Mutations in a minibinder against the molybdopterin synthase catalytic subunit

The starting design was a helical minibinder of 86 residues that laid its second and third helices against a bacterial molybdopterin synthase catalytic subunit. All structures and outcomes described here were computed, and none was confirmed by experiment.

Target sequence: MKSVLPSTPIVTLKPKIEDSFAITFAPLSLEEIHALADDSANGAVVVMSGMVRNQTDGKPVVSLEYQAYEPMALRVFYQIAADIRSAWPAVNRVVIHHRIGRLQVGQISVLVAIGCPHRSEAFAACRYAIDTLKHNAPIWKKEHWQDGSSTWVSIGACEQSGQNC

Starting design: SEEVLRRVSERLDELERRIERLERMAAGEISDEEIEEIRERLDELQGLVIEMYSIEPSDASIALMRRVLRLQIRLYRILRRVEAAR

Predicted structure:
């Protein structure tokens, strides 16, 4: 039985690693997200881009809007990064940016980027991040119906329903 | 804000019991009236989300928001089951 002495300093509000989390109305940029995850120590940067699709079987997308409860969303992103470090300690960059507001087909709704020395952990962490974000983040998509009604649906419920995410 | 959290928690308890009953029903047993009820409950859950925007975030409010998200997902799962059984 081994004991491990705690050596981690207590630093309030200061991240140990240069992660980047955002909820933003601004368009997302692949170049910017990659740069945020890059570092000379990283042999791998894995990026997942979530895109607004043009339709599902027979029904074109008319109007799409994202909304988020930002204070909780950022806590969820922070927790995702902590989980990633626990599972894959070599990951040194976690970037999660989600766009909100009105989006058109082909625009990027979410970018996840993982920076890591090695690709295997980067792929695994990226998959974990996007799957967990979709199920746990307080982010909703608004769909407009033909009868003029509209309904917000969470992005996790959207994935379950097969709706455009 | 403690009063809002208490009210939301009590309403979520009621909704969860109803959802559990609906989840036990076969897709063919779920009536058009019950489908409309599910849509109304999804609207109600979104109303609770909006109410909680006015509350300073805390561990309690975040736990309730997580419950809201999970109930929304469960309700959509029921709708998908019904649609698939058509």
């Amino acid at each position: 039985m081994k004991s491990v002495l705690p050596s981690t300093p207590i630093v309030t509000l200061k991240p140990k690693i240069e992660d980047s989390f955002a909820i933003t109305f601004a368009p997302l940029s692949l170049e910017e997200i990659h740069a945020l995850a890059d570092d000379s120590a990283n042999g791998a940067v894995v990026v997942m881009s979530g895109m607004v699709r043009n339709q599902t079987d027979g029904k074109p997308v008319v109007s799409l809007e994202y909304q988020a409860y930002e204070p909780m969303a950022l806590r969820v992103f922070y927790q995702i990064a902590a989980d990633i470090r626990s599972a894959w300690p070599a990951v040194n960059r976690v970037v999660i940016h989600h766009r909100i507001g009105r989006l058109q087909v082909g625009q990027i709704s979410v970018l996840v980027a993982i920076g890591c020395p090695h690709r295997s952990e980067a792929f695994a962490a990226c998959r974990y991040a996007i799957d967990t974000l979709k199920h746990n983040a307080p982010i909703w998509k608004k769909e407009h119906w033909q009868d003029g009604s509209s309904t917000w649906v969470s992005i996790g419920a959207c994935e379950q329903s097969g709706q455009n995410c | 804000s403690e009063e809002v959290l208490r009210r939301v928690s009590e309403r979520l308890d009621e909704l969860e019991r109803r959802i559990e009953r609906l989840e036990r029903m076969a897709a063919g047993e779920i009536s058009d009236e019950e489908i409309e009820e599910i849509r109304e409950r999804l609207d109600e859950l979104q109303g609770l989300v909006i109410e909680m925007y006015s509350i300073e975030p805390s561990d309690a409010s975040i736990a309730l928001m997580r419950r809201v998200l999970r109930l929304q997902i469960r309700l959509y799962r029921i709708l998908r089951r019904v649609e698939a059984a058509r």

On binder helix 2, Q46 and V49 rested against target W140, while Y53 lay beside target Y69 and hydrogen-bonded to target Q67. On helix 3, D59 formed a salt bridge with target R75, and I62, M65 and L69 made a nonpolar stripe across target M72, P138 and W140. Further along, binder Q72 hydrogen-bonded to target W140, and binder I73, Y76 and R80 reached the target's C-terminal stretch.

1. With V8->I/S54->D/R77->K, the model rated the design more likely to bind than the start, and all three mutations were carried forward. Neither position 8 in helix 1 nor position 54 in helix 2 held a steady target contact before or after, and K77 lost the arginine's faint touch on target Q160. Binder I62 gained a contact with target P71, but the contacts offered no clear explanation for the gain.

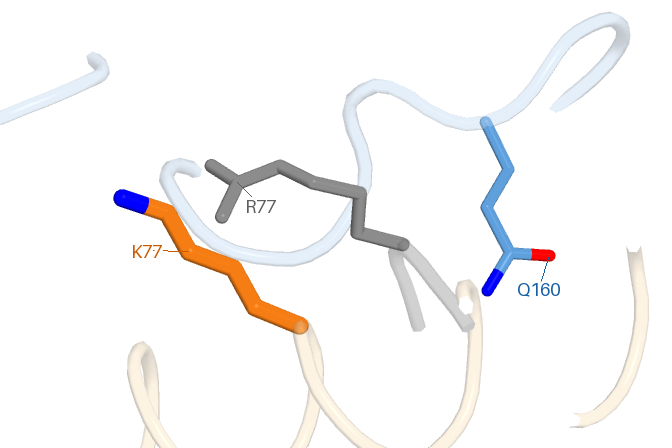
R77->K near target Q160, with the old side chain in gray, the new one in orange and the target in blue. These views use one predicted model apiece and draw its polar contacts as dashes; only those that persist from model to model count as bonds in the text.

2. Q46->R/L48->I/I73->R left the design less likely to bind, by the model, than the best design so far. R46 added a hydrogen bond to target Q67, R73 made one to the backbone of target H135, and position 48 stayed out of the interface. The binder shifted, gaining backbone hydrogen bonds to target Y69 but losing the bonds from its Y53 to target Q67 and its S61 to target Y69. The new bonds may not have repaid that rearrangement.

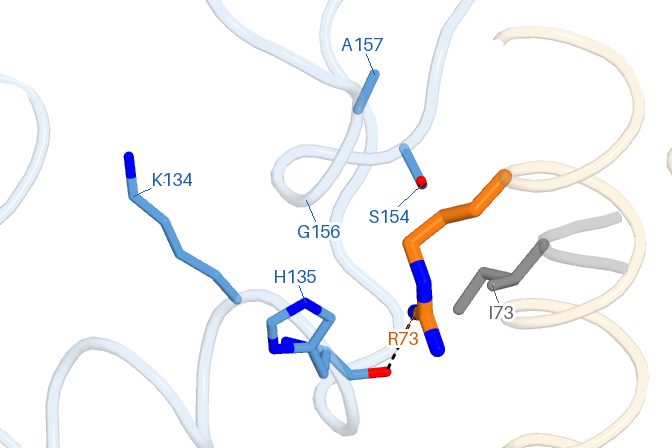
I73->R with target K134, H135, S154, G156 and A157.

3. I73->R alone also lowered the predicted likelihood of binding and was set aside. The isoleucine on helix 3 had grazed target H135, S154, G156 and A157, whereas the arginine settled against H135 only. In this pose, a long charged side chain perhaps found too little polar bonding to make up for the water it shed.

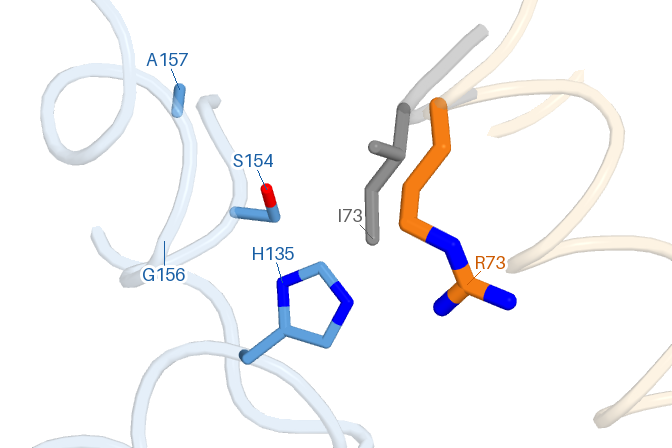
I73->R with target H135, S154, G156 and A157.

4. Q46->R alone made the design more likely to bind, by the model, and was kept. This helix 2 position moved from target W152 to W140, an aromatic surface of the kind that suits arginine. The pose shifted too: binder I50 met target Y69, and binder Y53 traded its bond to target Q67 for contact with target P71 and M72. The new packing may have outweighed the losses, which included binder V49 on target W140 and binder P57 on target P71.

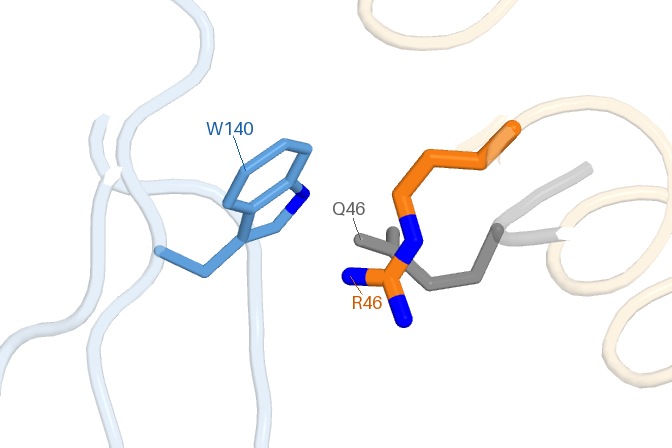
Q46->R beside target W140, with the old binder laid onto the new pose.

5. The design with E51->L/M52->R/I73->R was predicted to be more likely to bind and became the best design so far. Positions 51 and 52 on helix 2 had no lasting target contact in either form. R73 kept the isoleucine's contacts with target G156 and A157 and also reached target H135, hydrogen-bonding to its backbone. Binder R70 lost its bond to target N136, and binder L69 left target A137. Since R73 had hurt alone in design 3 and had made the same backbone bond in design 2, the gain could not be assigned to it.

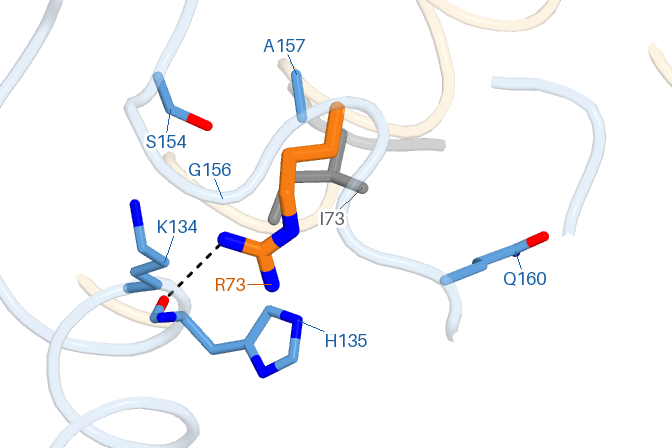
I73->R with target K134, H135, S154, G156, A157 and Q160.

6. After I50->K/D54->Q/K77->R, the model found binding far less likely. In the best design so far, D54 on helix 2 had come to hold target Y69 through packing and hydrogen bonds, and Q54 only brushed that ring. K50 still lay against the same tyrosine but put a charge where a nonpolar side chain had been, while position 77 remained marginal. A poorer fit around target Y69 was the probable cause.

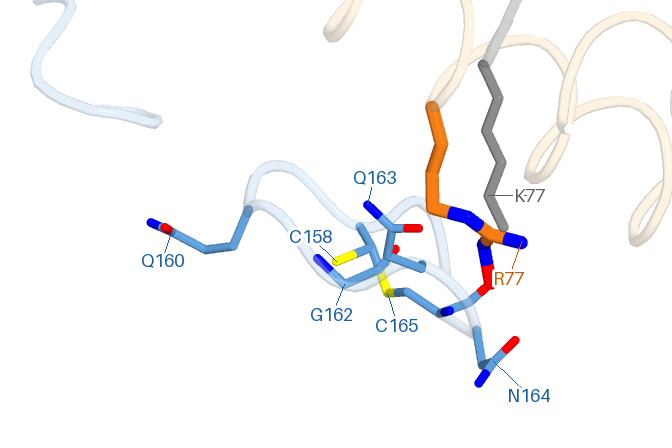
K77->R with target C158, Q160, G162, Q163, N164 and C165.

7. I50->R/Y53->F/L69->Y made the design far less likely to bind in the prediction. The binder could not be placed reliably, so only the old contacts gave clues. I50 and Y53 had both leaned on target Y69, and binder L69 had nestled against target N136, P138 and W140. The added charge, the missing hydroxyl or the bulkier ring could each have disturbed this central patch.

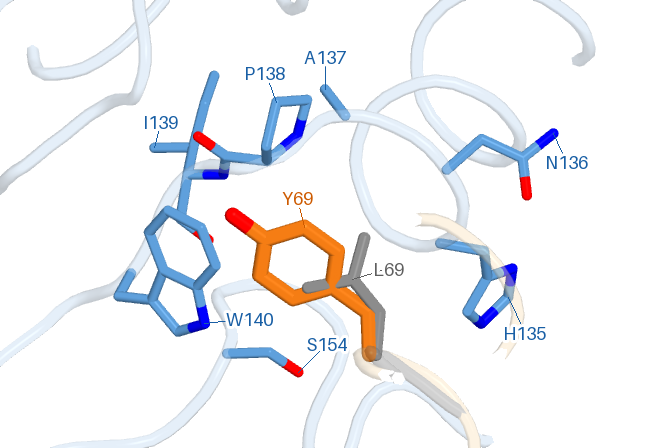
L69->Y laid onto the earlier design's pose, with target H135, N136, P138 and W140 among the residues drawn.

8. By the model, D54->R/D59->E/R73->Q was also far less likely to bind. On helix 3, E59 swapped a hydrogen bond to target Q79 for a salt bridge with target R75, and Q73 bonded to target S154 instead of H135. R54, however, gave up the aspartate's hydrogen bonds to target Y69 with nothing in return. As in design 6, this pointed to D54, though neither design changed it alone.

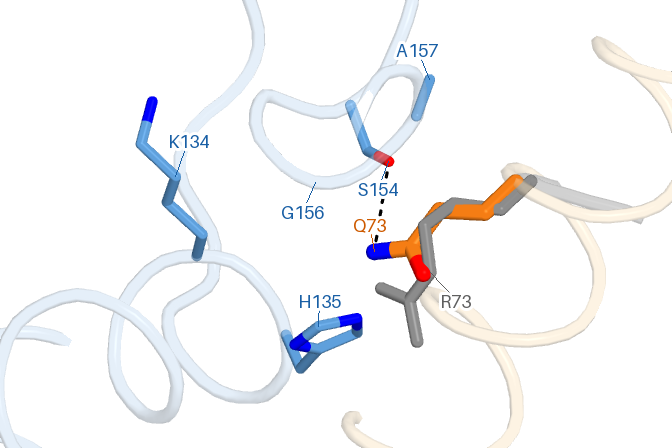
R73->Q with target K134, H135, S154, G156 and A157.

9. The computed likelihood of binding fell steeply with R46->D/Y53->H/M65->F. No trustworthy arrangement of the complex emerged. Previously, binder R46 and M65 had both touched target W140, and binder Y53 had covered target Y69, P71 and M72. A short acid is a poor partner for a tryptophan face, histidine covers less than tyrosine, and phenylalanine is stiffer than methionine, so any of them might have contributed.

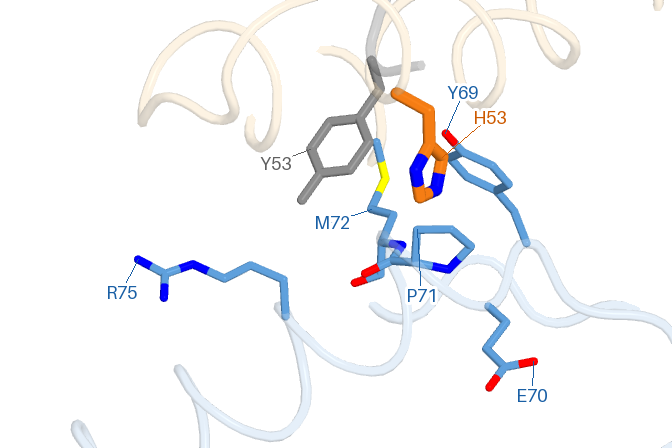
Y53->H laid onto the earlier design's pose, with target Y69, E70, P71, M72 and R75.

10. L69->F by itself made the design far less likely to bind, according to the model. In the middle of helix 3, the phenylalanine kept the leucine's contacts with target N136, P138 and W140 and even added A137, but binder M65 lost touch with target P138. The ring probably crowded a site that leucine already filled, showing that touching more residues need not mean fitting better.

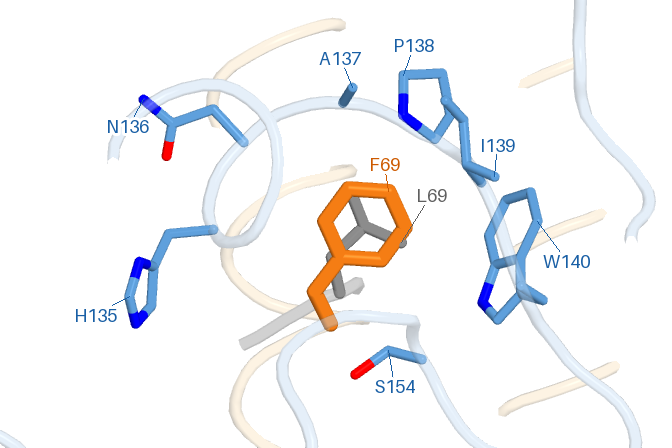
L69->F with target H135, N136, A137, P138, I139, W140 and S154.

11. R46->Y/R66->F/R80->N gave a design predicted to be far less likely to bind. Its placement on the target was uncertain. R46 had rested on target W140 and R66 on target N136, while R80 had formed a salt bridge with target D57 and touched target C165. Losing the reach and charge of these arginines may have mattered, but their shares could not be separated.

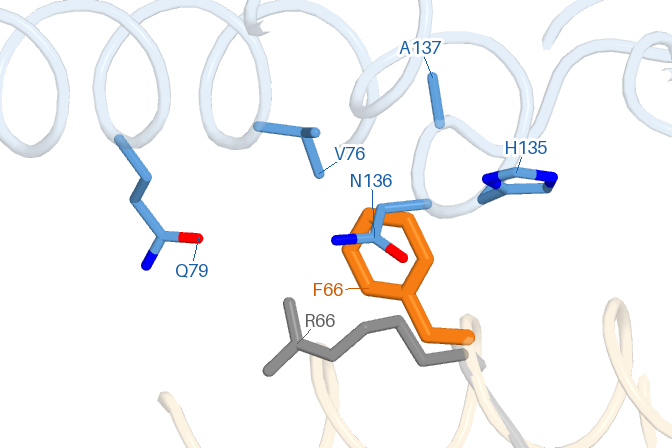
R66->F laid onto the earlier design's pose, with target V76, Q79, H135, N136 and A137.

12. With D59->N, the design was about as likely to bind, by the model, and the mutation was not kept. At the start of helix 3, the asparagine hydrogen-bonded to target Q79 just as the aspartate had. The negative charge therefore seemed dispensable in this pose.

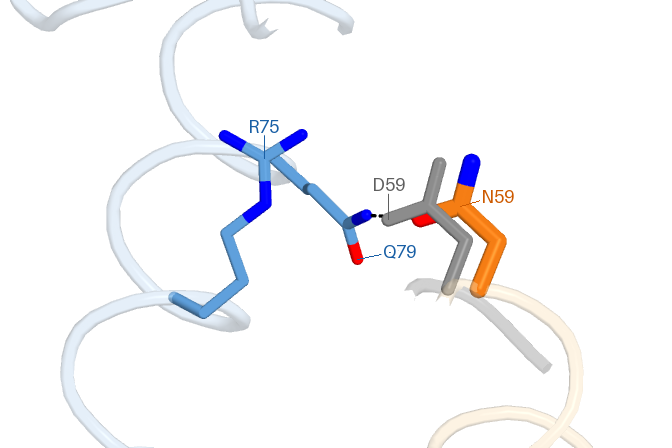
D59->N with target R75 and Q79.

13. A63->S left the predicted likelihood of binding essentially unchanged and was not adopted. Neither small side chain engaged the target from this helix 3 position, so the added hydroxyl apparently had little to affect. Binder Y76 picked up a contact with target T151, without evident benefit.

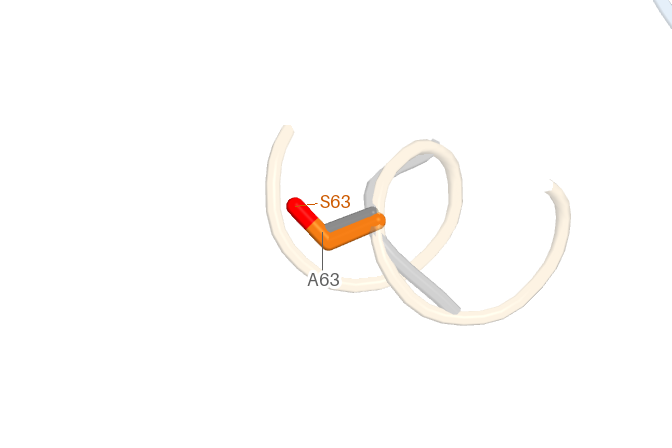
A63->S, with no target residue close enough to be drawn.

14. The model judged R46->M/I62->R/R80->F far less likely to bind. It produced no dependable pose. The mutations removed the arginines that had met target W140 and D57, and put a charge where binder I62 had lain against target M72 and R75. Repulsion between the new R62 and target R75 was one plausible cause.

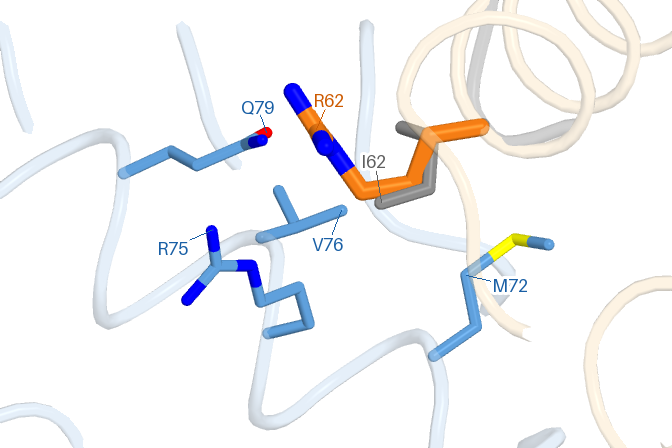
I62->R laid onto the earlier design's pose, with target M72, R75, V76 and Q79.

15. S61->Y/I62->V/R80->A, all on helix 3, came out about as likely to bind in the model, and the best design so far stood. Y61 only skimmed target M72, as the serine had. V62 kept its contact with target M72 but no longer reached R75, and A80 lost both target D57 and C165. The salt bridge thus appeared nonessential, unless the other mutations offset its loss.

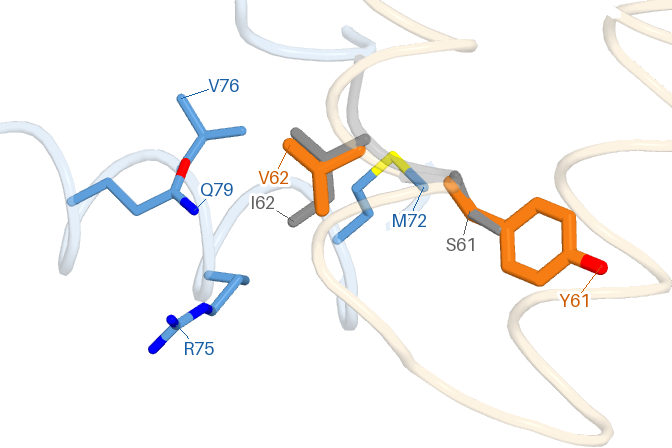
I62->V and S61->Y with target M72, R75, V76 and Q79.

The best design overall was design 5, carrying V8->I/Q46->R/E51->L/M52->R/S54->D/I73->R/R77->K. The model placed its interface confidently and rated it far more likely to bind than the start.

Final design: SEEVLRRISERLDELERRIERLERMAAGEISDEEIEEIRERLDELRGLVILRYDIEPSDASIALMRRVLRLQRRLYKILRRVEAAR

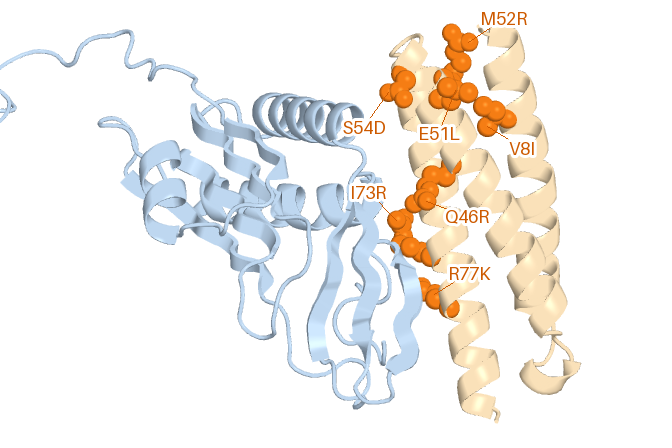
The final complex, with the target in pale blue, the binder in pale orange and the side chains that differ from the start as orange spheres.

Against this target, the predictions favored a closely fitted nonpolar stripe on binder helix 3: isoleucine or perhaps valine at 62, methionine at 65 and leucine at 69, covering target M72, P138 and W140. On helix 2, they favored arginine at 46 against target W140, the only gain traced to a single mutation. Combined mutations also suggested keeping nonpolar I50, aromatic Y53 and hydrogen-bonding D54 around target Y69.

Binder Q72 and Y76 retained their contacts with target W140 and V153 but were never varied, and arginine at 73 was part of a gain in only one setting. Binder positions 59, 61, 63 and 80 appeared more tolerant. The predictions most clearly disfavored an aromatic ring at binder position 69 and, less certainly, positive charge at 50, 54 or 62 and the replacement of R46 or D54.